# Side-chain changes in a minibinder against a ChsH2 zinc ribbon protein

The target was a ChsH2 rubredoxin-like zinc ribbon domain-containing protein from Metallosphaera. The site was a face of beta strands and adjoining loops, and the 94-residue minibinder met it with helices 2 and 3.

Target sequence: MESFREGKVPYLHCLNCKRNFFYPRDRCPNCHSSSLEVRVSSGKGKVFSVTEFQGKVYAIIEMEEGFRLYANVLDKVEIGEEVIAVKGDGRPNFKRVSKP

Starting binder: GLERKARRLRRRFRVALREAKRLLRRYKRVTKDKKDWQDLKDQRGAMNLNFNKLFRKAMKAKGDPKKMRRYVERMEGELEYLEELIEELKDKLN

Backbone model:
Amino acid sequence: MESFREGKVPYLHCLNCKRNFFYPRDRCPNCHSSSLEVRVSSGKGKVFSVTEFQGKVYAIIEMEEGFRLYANVLDKVEIGEEVIAVKGDGRPNFKRVSKP
Amino acid sequence: GLERKARRLRRRFRVALREAKRLLRRYKRVTKDKKDWQDLKDQRGAMNLNFNKLFRKAMKAKGDPKKMRRYVERMEGELEYLEELIEELKDKLN
Repeated sequence: MESFREGKVPYLHCLNCKRNFFYPRDRCPNCHSSSLEVRVSSGKGKVFSVTEFQGKVYAIIEMEEGFRLYANVLDKVEIGEEVIAVKGDGRPNFKRVSKP
Repeated sequence: GLERKARRLRRRFRVALREAKRLLRRYKRVTKDKKDWQDLKDQRGAMNLNFNKLFRKAMKAKGDPKKMRRYVERMEGELEYLEELIEELKDKLN
């Protein structure tokens, strides 16, 4: 929660099955191991699904590390576009990566 | 196949949507962080809007399995994150 104010995207890595998850858990949802490690994402992702609701953009973001999360995007985006994590107010926020 | 899966996802989504509404109502009454409650309520609204749009698109795409599969996959995603929203609300109410 507080990491999002710093623009960081923490996630859990299962040391047993090597899968990554965003949402906090005591056990891996895949293999049920309790051997989990907190890591910090690069912040880079792609839009997997997107909708606009009451003037805000909501999206499922597929992160570079292979996990997905639900977040607001500060820009209008389309499925497949690249986004980068930015400072939020307790929840993940993303913006569109500018193209050259 | 894909039509049966889409209808099963819709049924599950409707159940989860009602559970999220119930938990949001309880959270509103006890939380000191009304902005957090409003953010979660809006997330539920956005999920509902997008899921219903995806369902309609999936039904229109019945003659194109690749296209229908993409819509159904996105529907499944919305349900997964609605279920995560429910778990978050349960933790906040614990």

The target's strands presented aromatic and aliphatic residues (F48, F53, Y58, I60, L69, Y70) beside polar S49 and T51 and charged R68. Its loops contributed Y23, R25, I79, D89 and R91. All structures and binding outcomes here were computed from models of the complex, not measured. Each change was made in the best design up to that point, called the working design, and compared with it.

## 1. A46E

With A46E in helix 2, predicted binding was greatly reduced. The binder's alanine had rested against target F53 and Y58, and the variant could not be placed reliably. A larger, charged side chain probably fitted poorly between these rings.

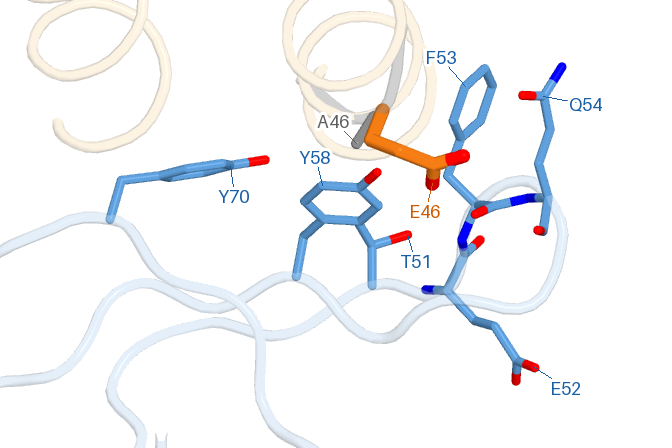
A46E, laid onto the earlier design's pose near target F53, Y58 and Y70, with the old side chain gray, the new one orange and target residues blue. Here and below, any dashes link polar atoms that lie close in one sampled model; the description keeps to bonds found in a majority of the models.

## 2. E78R

E78R, in helix 3, was less likely to bind, by the model. The glutamate had hydrogen-bonded to target S49, whereas arginine lay against target I60. Binder N50 also lost its bond to S49. New salt bridges to target K56 apparently did not make up for leaving the serine without these partners.

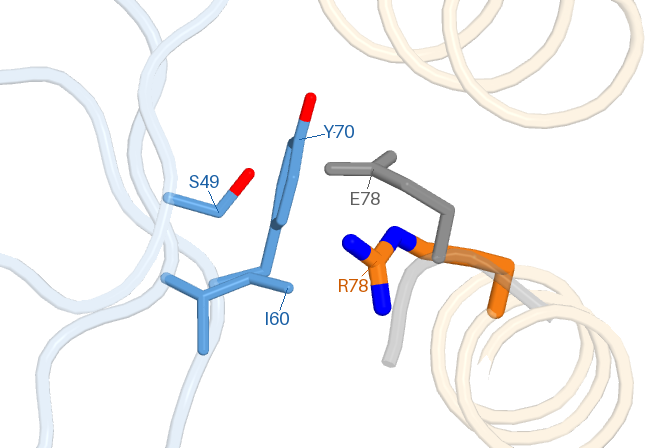
E78R with target S49, I60 and Y70.

## 3. G77W

The helix 3 change G77W was expected to give a weaker binder. Glycine had only grazed target I60. Tryptophan reached target F48, but binder D36, Q43 and N50 lost contacts with target R91, Y58 and S49, respectively, while other contacts formed. The bulky ring may have shifted the binder's seating.

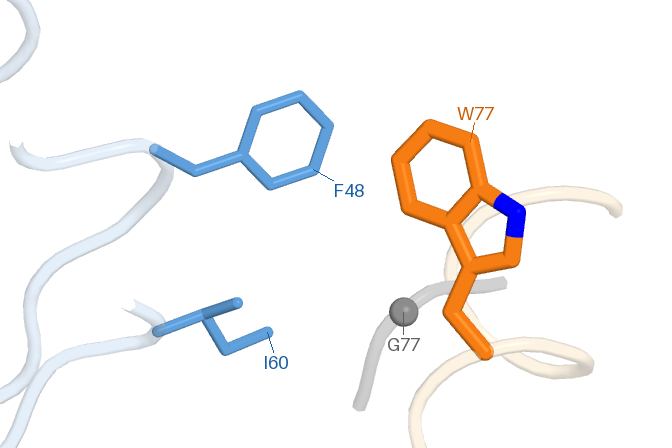
G77W with target F48 and I60.

## 4. D42S

Predicted binding was reduced by D42S in helix 2. Aspartate had lain against target F53, while serine hydrogen-bonded to target Y58. Binder N50 lost its bond to target S49, and the new bond evidently did not offset these losses.

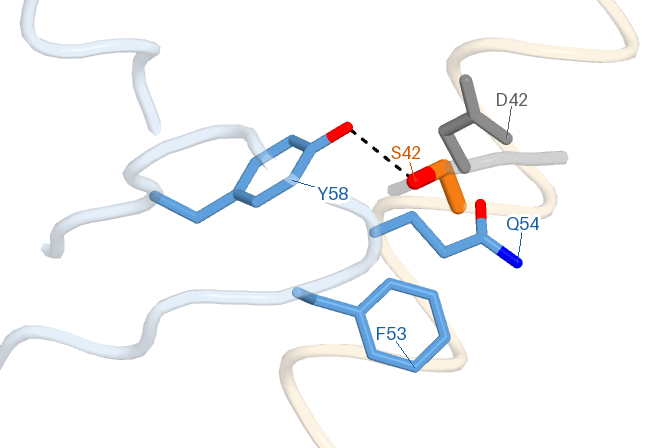
D42S with target F53, Q54 and Y58.

## 5. E84Q

By the model, E84Q in helix 3 made binding less likely. The glutamate had leaned on target Y23 and formed a salt bridge with target R25; the variant's pose was uncertain. Glutamine is similar in size but neutral, which suggested that the charge mattered.

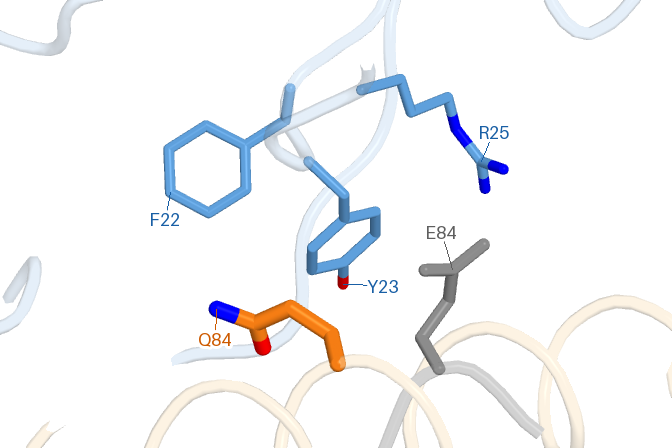
E84Q with target F22, Y23 and R25.

## 6. K35R

K35R, in helix 2, gave what was expected to be a weaker binder. Lysine had formed a salt bridge with target D89. Arginine kept the positive charge, but no dependable pose emerged, so the contacts did not explain the result.

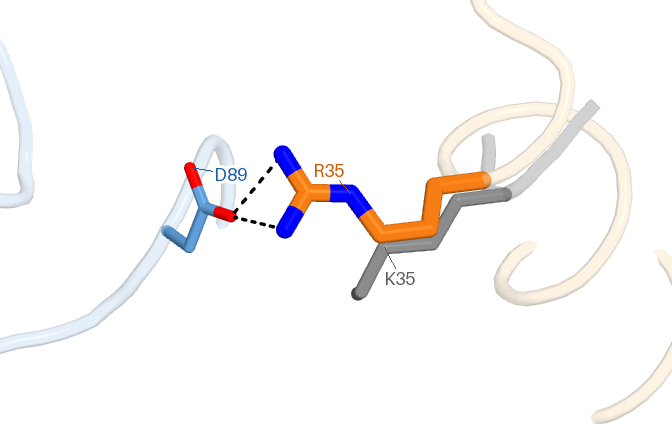
K35R with target D89.

## 7. L40A

L40A in helix 2 reduced predicted binding. Leucine had lain against target R91, whose long side chain offers a partly nonpolar surface. Alanine was probably too short to cover it, although the variant's placement was too uncertain to confirm this.

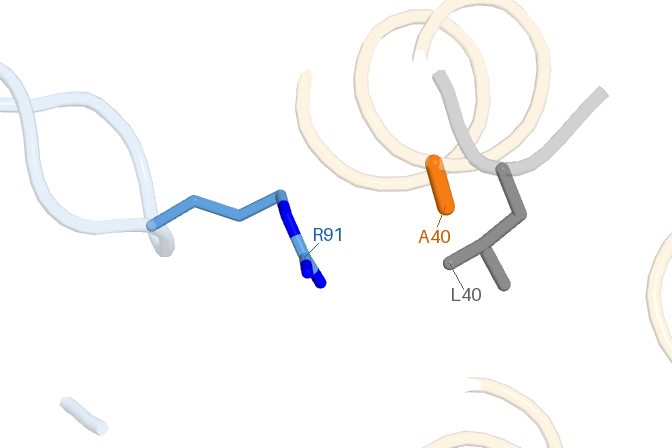
L40A with target R91.

## 8. L49F

With L49F in helix 2, predicted binding was improved. Both side chains contacted target F53, but an aromatic ring plausibly matched it better. Binder K53 gained a hydrogen bond to target T51, and binder R74 replaced E78 as a hydrogen-bond partner of target S49. This variant became the working design.

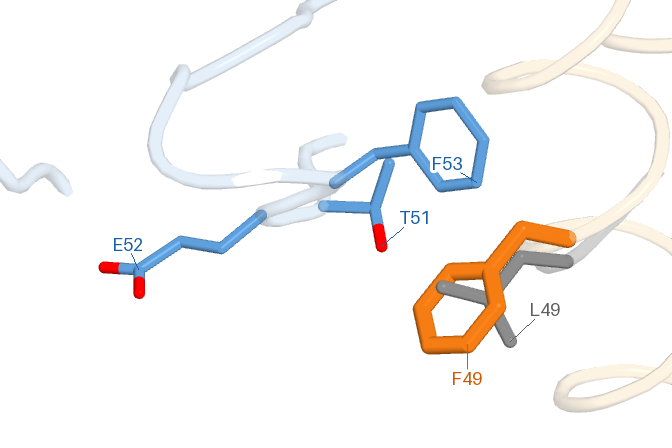
L49F with target T51, E52 and F53.

## 9. R74M

R74M, in helix 3, was expected to be a weaker binder than the working design. Arginine had contacted target S49 and I79, hydrogen-bonding to S49 and the backbone of target V50. Methionine cannot donate such bonds and only brushed target F48 and I79, which likely explained the decline.

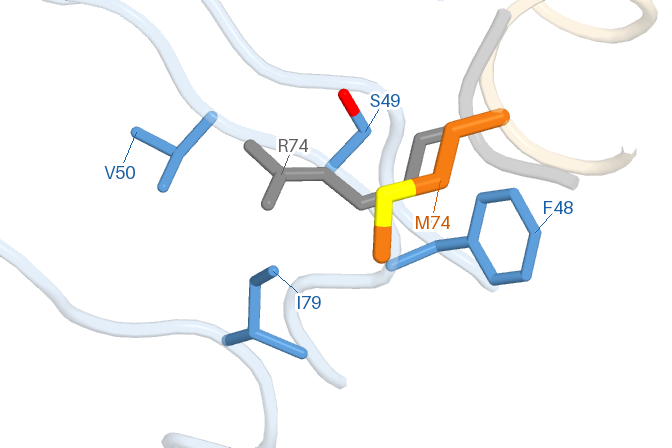
R74M with target F48, S49, V50 and I79.

## 10. E88Q

Predicted binding was essentially unchanged by E88Q in helix 3. The glutamate's salt bridge with target R91 gave way to a glutamine contact with target Y23. Binder D39 paired with R91 instead, perhaps compensating. The change was not kept.

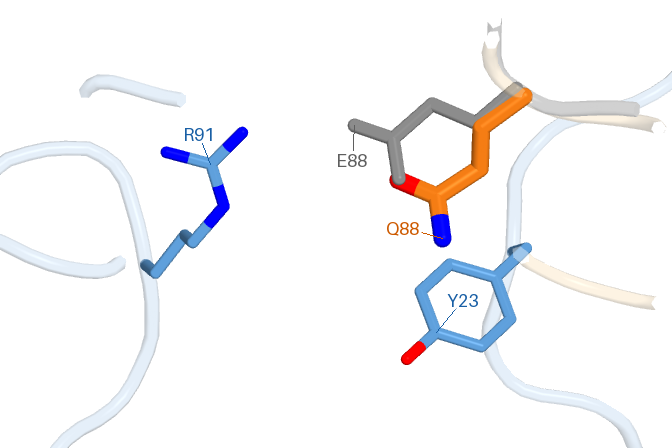
E88Q with target Y23 and R91.

## 11. K35Y

K35Y was far less likely to bind, by the model. Tyrosine touched target D89 but could not reproduce lysine's salt bridge. Binder D39 replaced D36 at target R91, and binder E78 replaced R74 at target S49. Since arginine had also fared worse here, both lysine's charge and its shape seemed to matter.

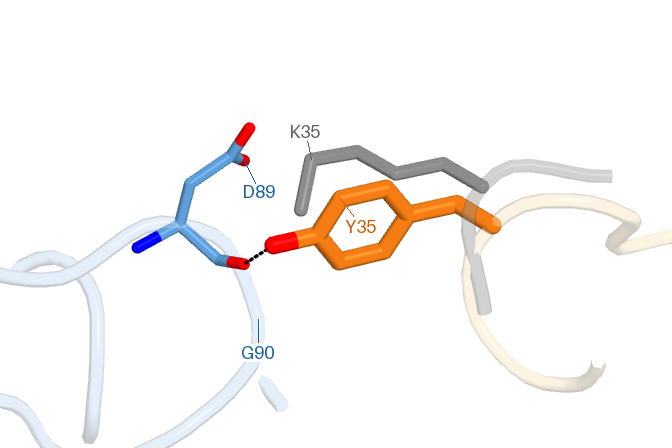
K35Y with target D89 and G90.

## 12. Q43E

Q43E in helix 2 left predicted binding about the same. Glutamine had contacted target Y70; glutamate added target Y58 and a salt bridge with target R91. However, binder L40 lost contact with R91, and binder D39 came near the like-charged target D89. Gains and losses may have cancelled, and the working design retained glutamine.

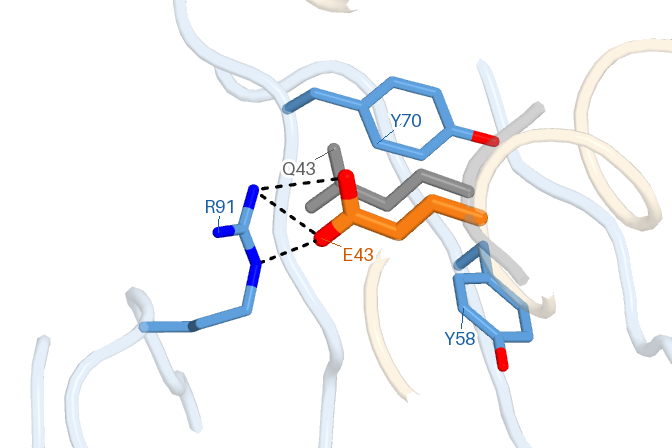
Q43E with target Y58, Y70 and R91.

## 13. E88R

E88R lowered the modelled likelihood of binding. Like glutamine earlier, arginine gave up the salt bridge and touched target Y23, with binder D39 again pairing with target R91. Arginine also put a positive charge beside R91, so repulsion was the probable difference.

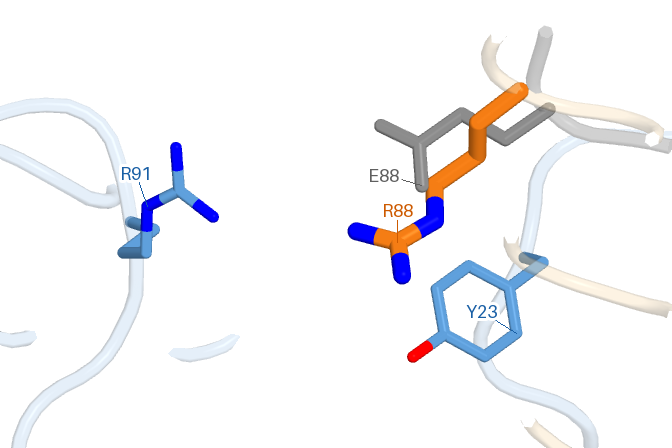
E88R with target Y23 and R91.

## 14. L40V

A weaker binder was expected from L40V. Valine scarcely reached target R91, which leucine had covered, and binder R74 ceded target S49 to binder E78. Together with the alanine result, this suggested that the position needed leucine's reach.

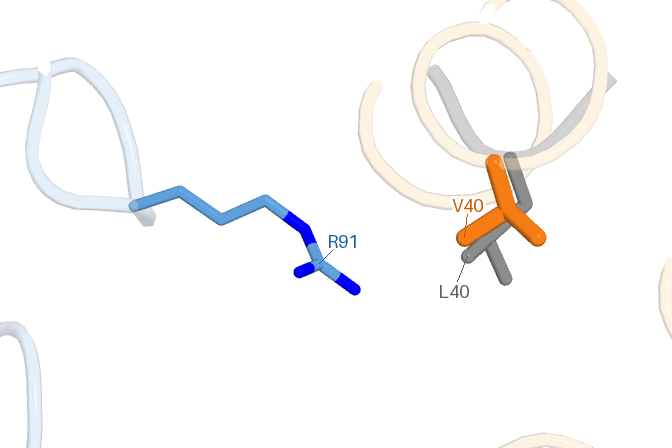
L40V with target R91.

## 15. Q43R

Q43R was more likely to bind, by the model. Where glutamine had touched target Y70, arginine lay against both Y58 and Y70 and hydrogen-bonded to target N72. Arginine suits aromatic faces, and these contacts apparently outweighed the nearby positive charge of target R91 and the loss of binder K53's bond to target T51. The change was carried forward alongside L49F.

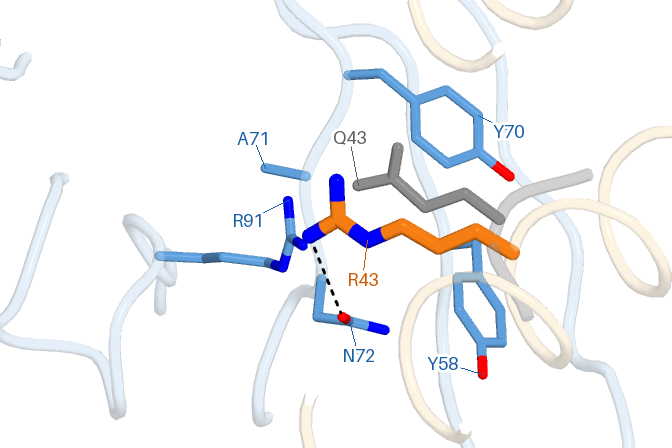
Q43R with target Y58, Y70, N72 and R91.

## 16. Y81M

Y81M, in helix 3, was expected to be a stronger binder. Methionine kept tyrosine's contacts with target I60, R68, L69 and Y70, though not its hydrogen bond to the R68 backbone. Binder R74 and E78 now both bonded to target S49, while binder R43 lost its bond to target N72. The slimmer, flexible side chain may have let the helix settle better. The working design became Q43R/L49F/Y81M.

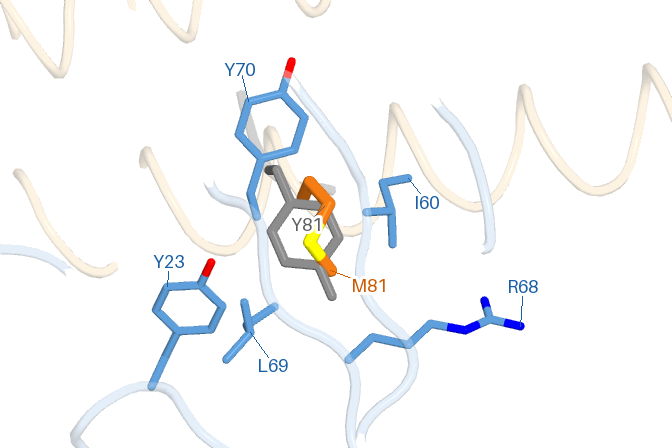
Y81M with target Y23, I60, R68, L69 and Y70.

## 17. K90E

K90E in helix 3 made no appreciable difference to predicted binding. Neither side chain had a lasting contact with the target, and binder E87 took over from E84 in the salt bridge with target R25. The change was not adopted.

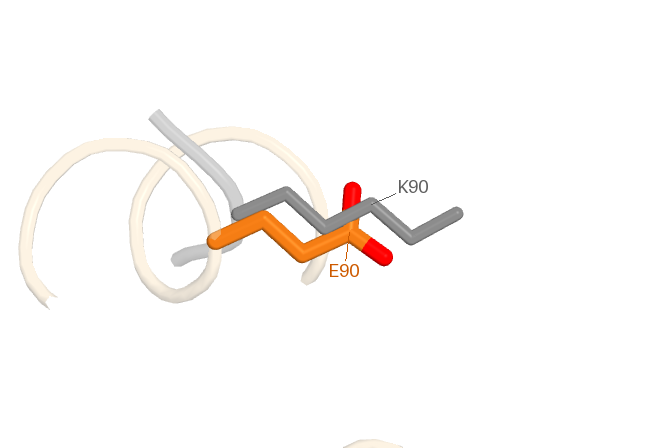
K90E, with no target residue close enough to be drawn.

## 18. G77A

G77A was about as likely to bind as the working design, by the model. Glycine had lightly touched target F48, I60 and R68, and alanine rested on F48. Binder R74 moved its hydrogen bond from target S49 to the F48 backbone. A methyl group seemed to fit without adding benefit, and glycine stayed.

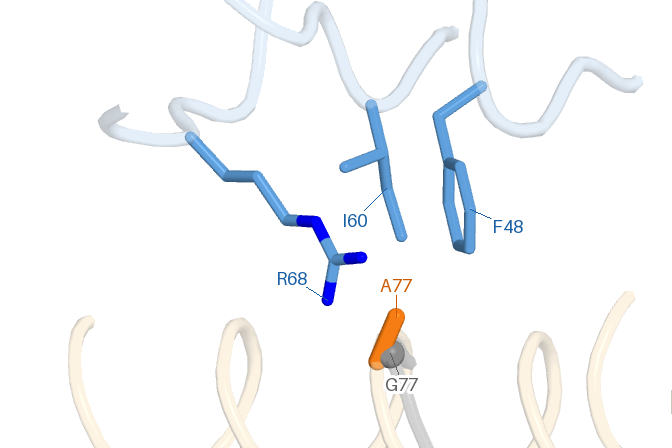
G77A with target F48, I60 and R68.

## 19. G77K

Predicted binding was reduced with G77K. Unlike glycine, lysine pressed against target F48 and R68, bringing like charges together at R68. Binder R74 and E78 both lost their bonds to target S49. As with tryptophan, bulk probably disturbed the fit, here compounded by repulsion.

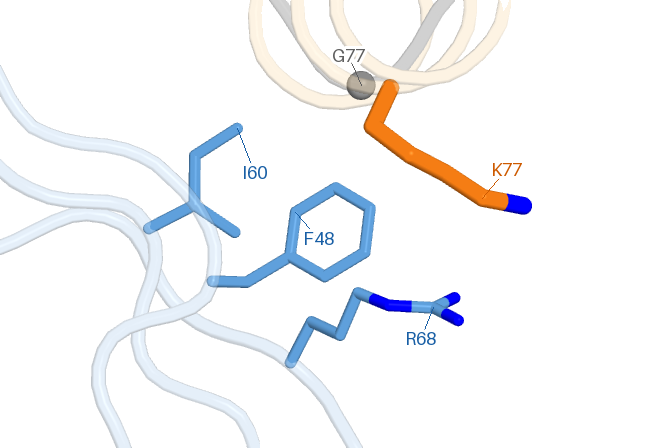
G77K with target F48, I60 and R68.

## What the predictions favored

The best design overall was Q43R/L49F/Y81M. It was expected to be a much stronger binder than the starting design, and its interface was modelled with confidence.

Final binder: GLERKARRLRRRFRVALREAKRLLRRYKRVTKDKKDWQDLKDRRGAMNFNFNKLFRKAMKAKGDPKKMRRYVERMEGELEMLEELIEELKDKLN

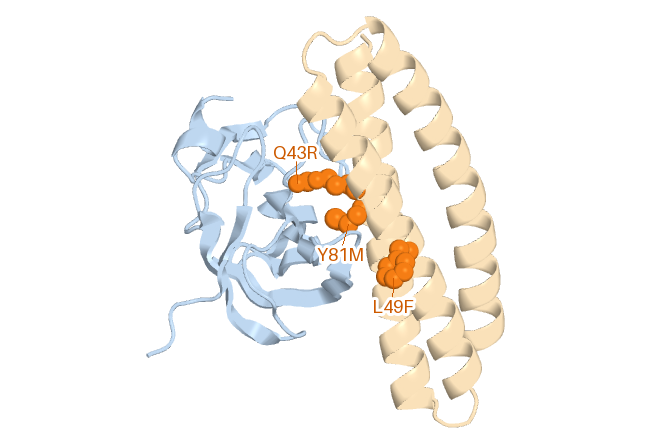
The whole final complex, with the target pale blue, the binder pale orange and the side chains that differ from the start as orange spheres.

On helix 2, the predictions favored side chains matched to the target's aromatic patch: phenylalanine at binder position 49 against F53, arginine at 43 across Y58 and Y70, and small alanine at 46. Aspartate fared better than serine at 42. Toward the target's loop, they favored binder K35 opposite D89 and a full-length leucine at 40 against R91.

On helix 3, they favored methionine at binder position 81 over target I60, R68, L69 and Y70, with glycine or alanine at 77. Binder R74 and E78, together with N50 from helix 2, supplied hydrogen bonds to target S49. Glutamate was preferred at 84, facing target R25, while 88 accepted glutamate or glutamine.

The predictions argued against glutamate at binder position 46, bulk at 77, shorter side chains at 40, replacing K35 with arginine or tyrosine, methionine at 74, and positive charge at 77, 78 or 88. Like charges close together were tolerated at 43, where arginine also gained contacts with the target.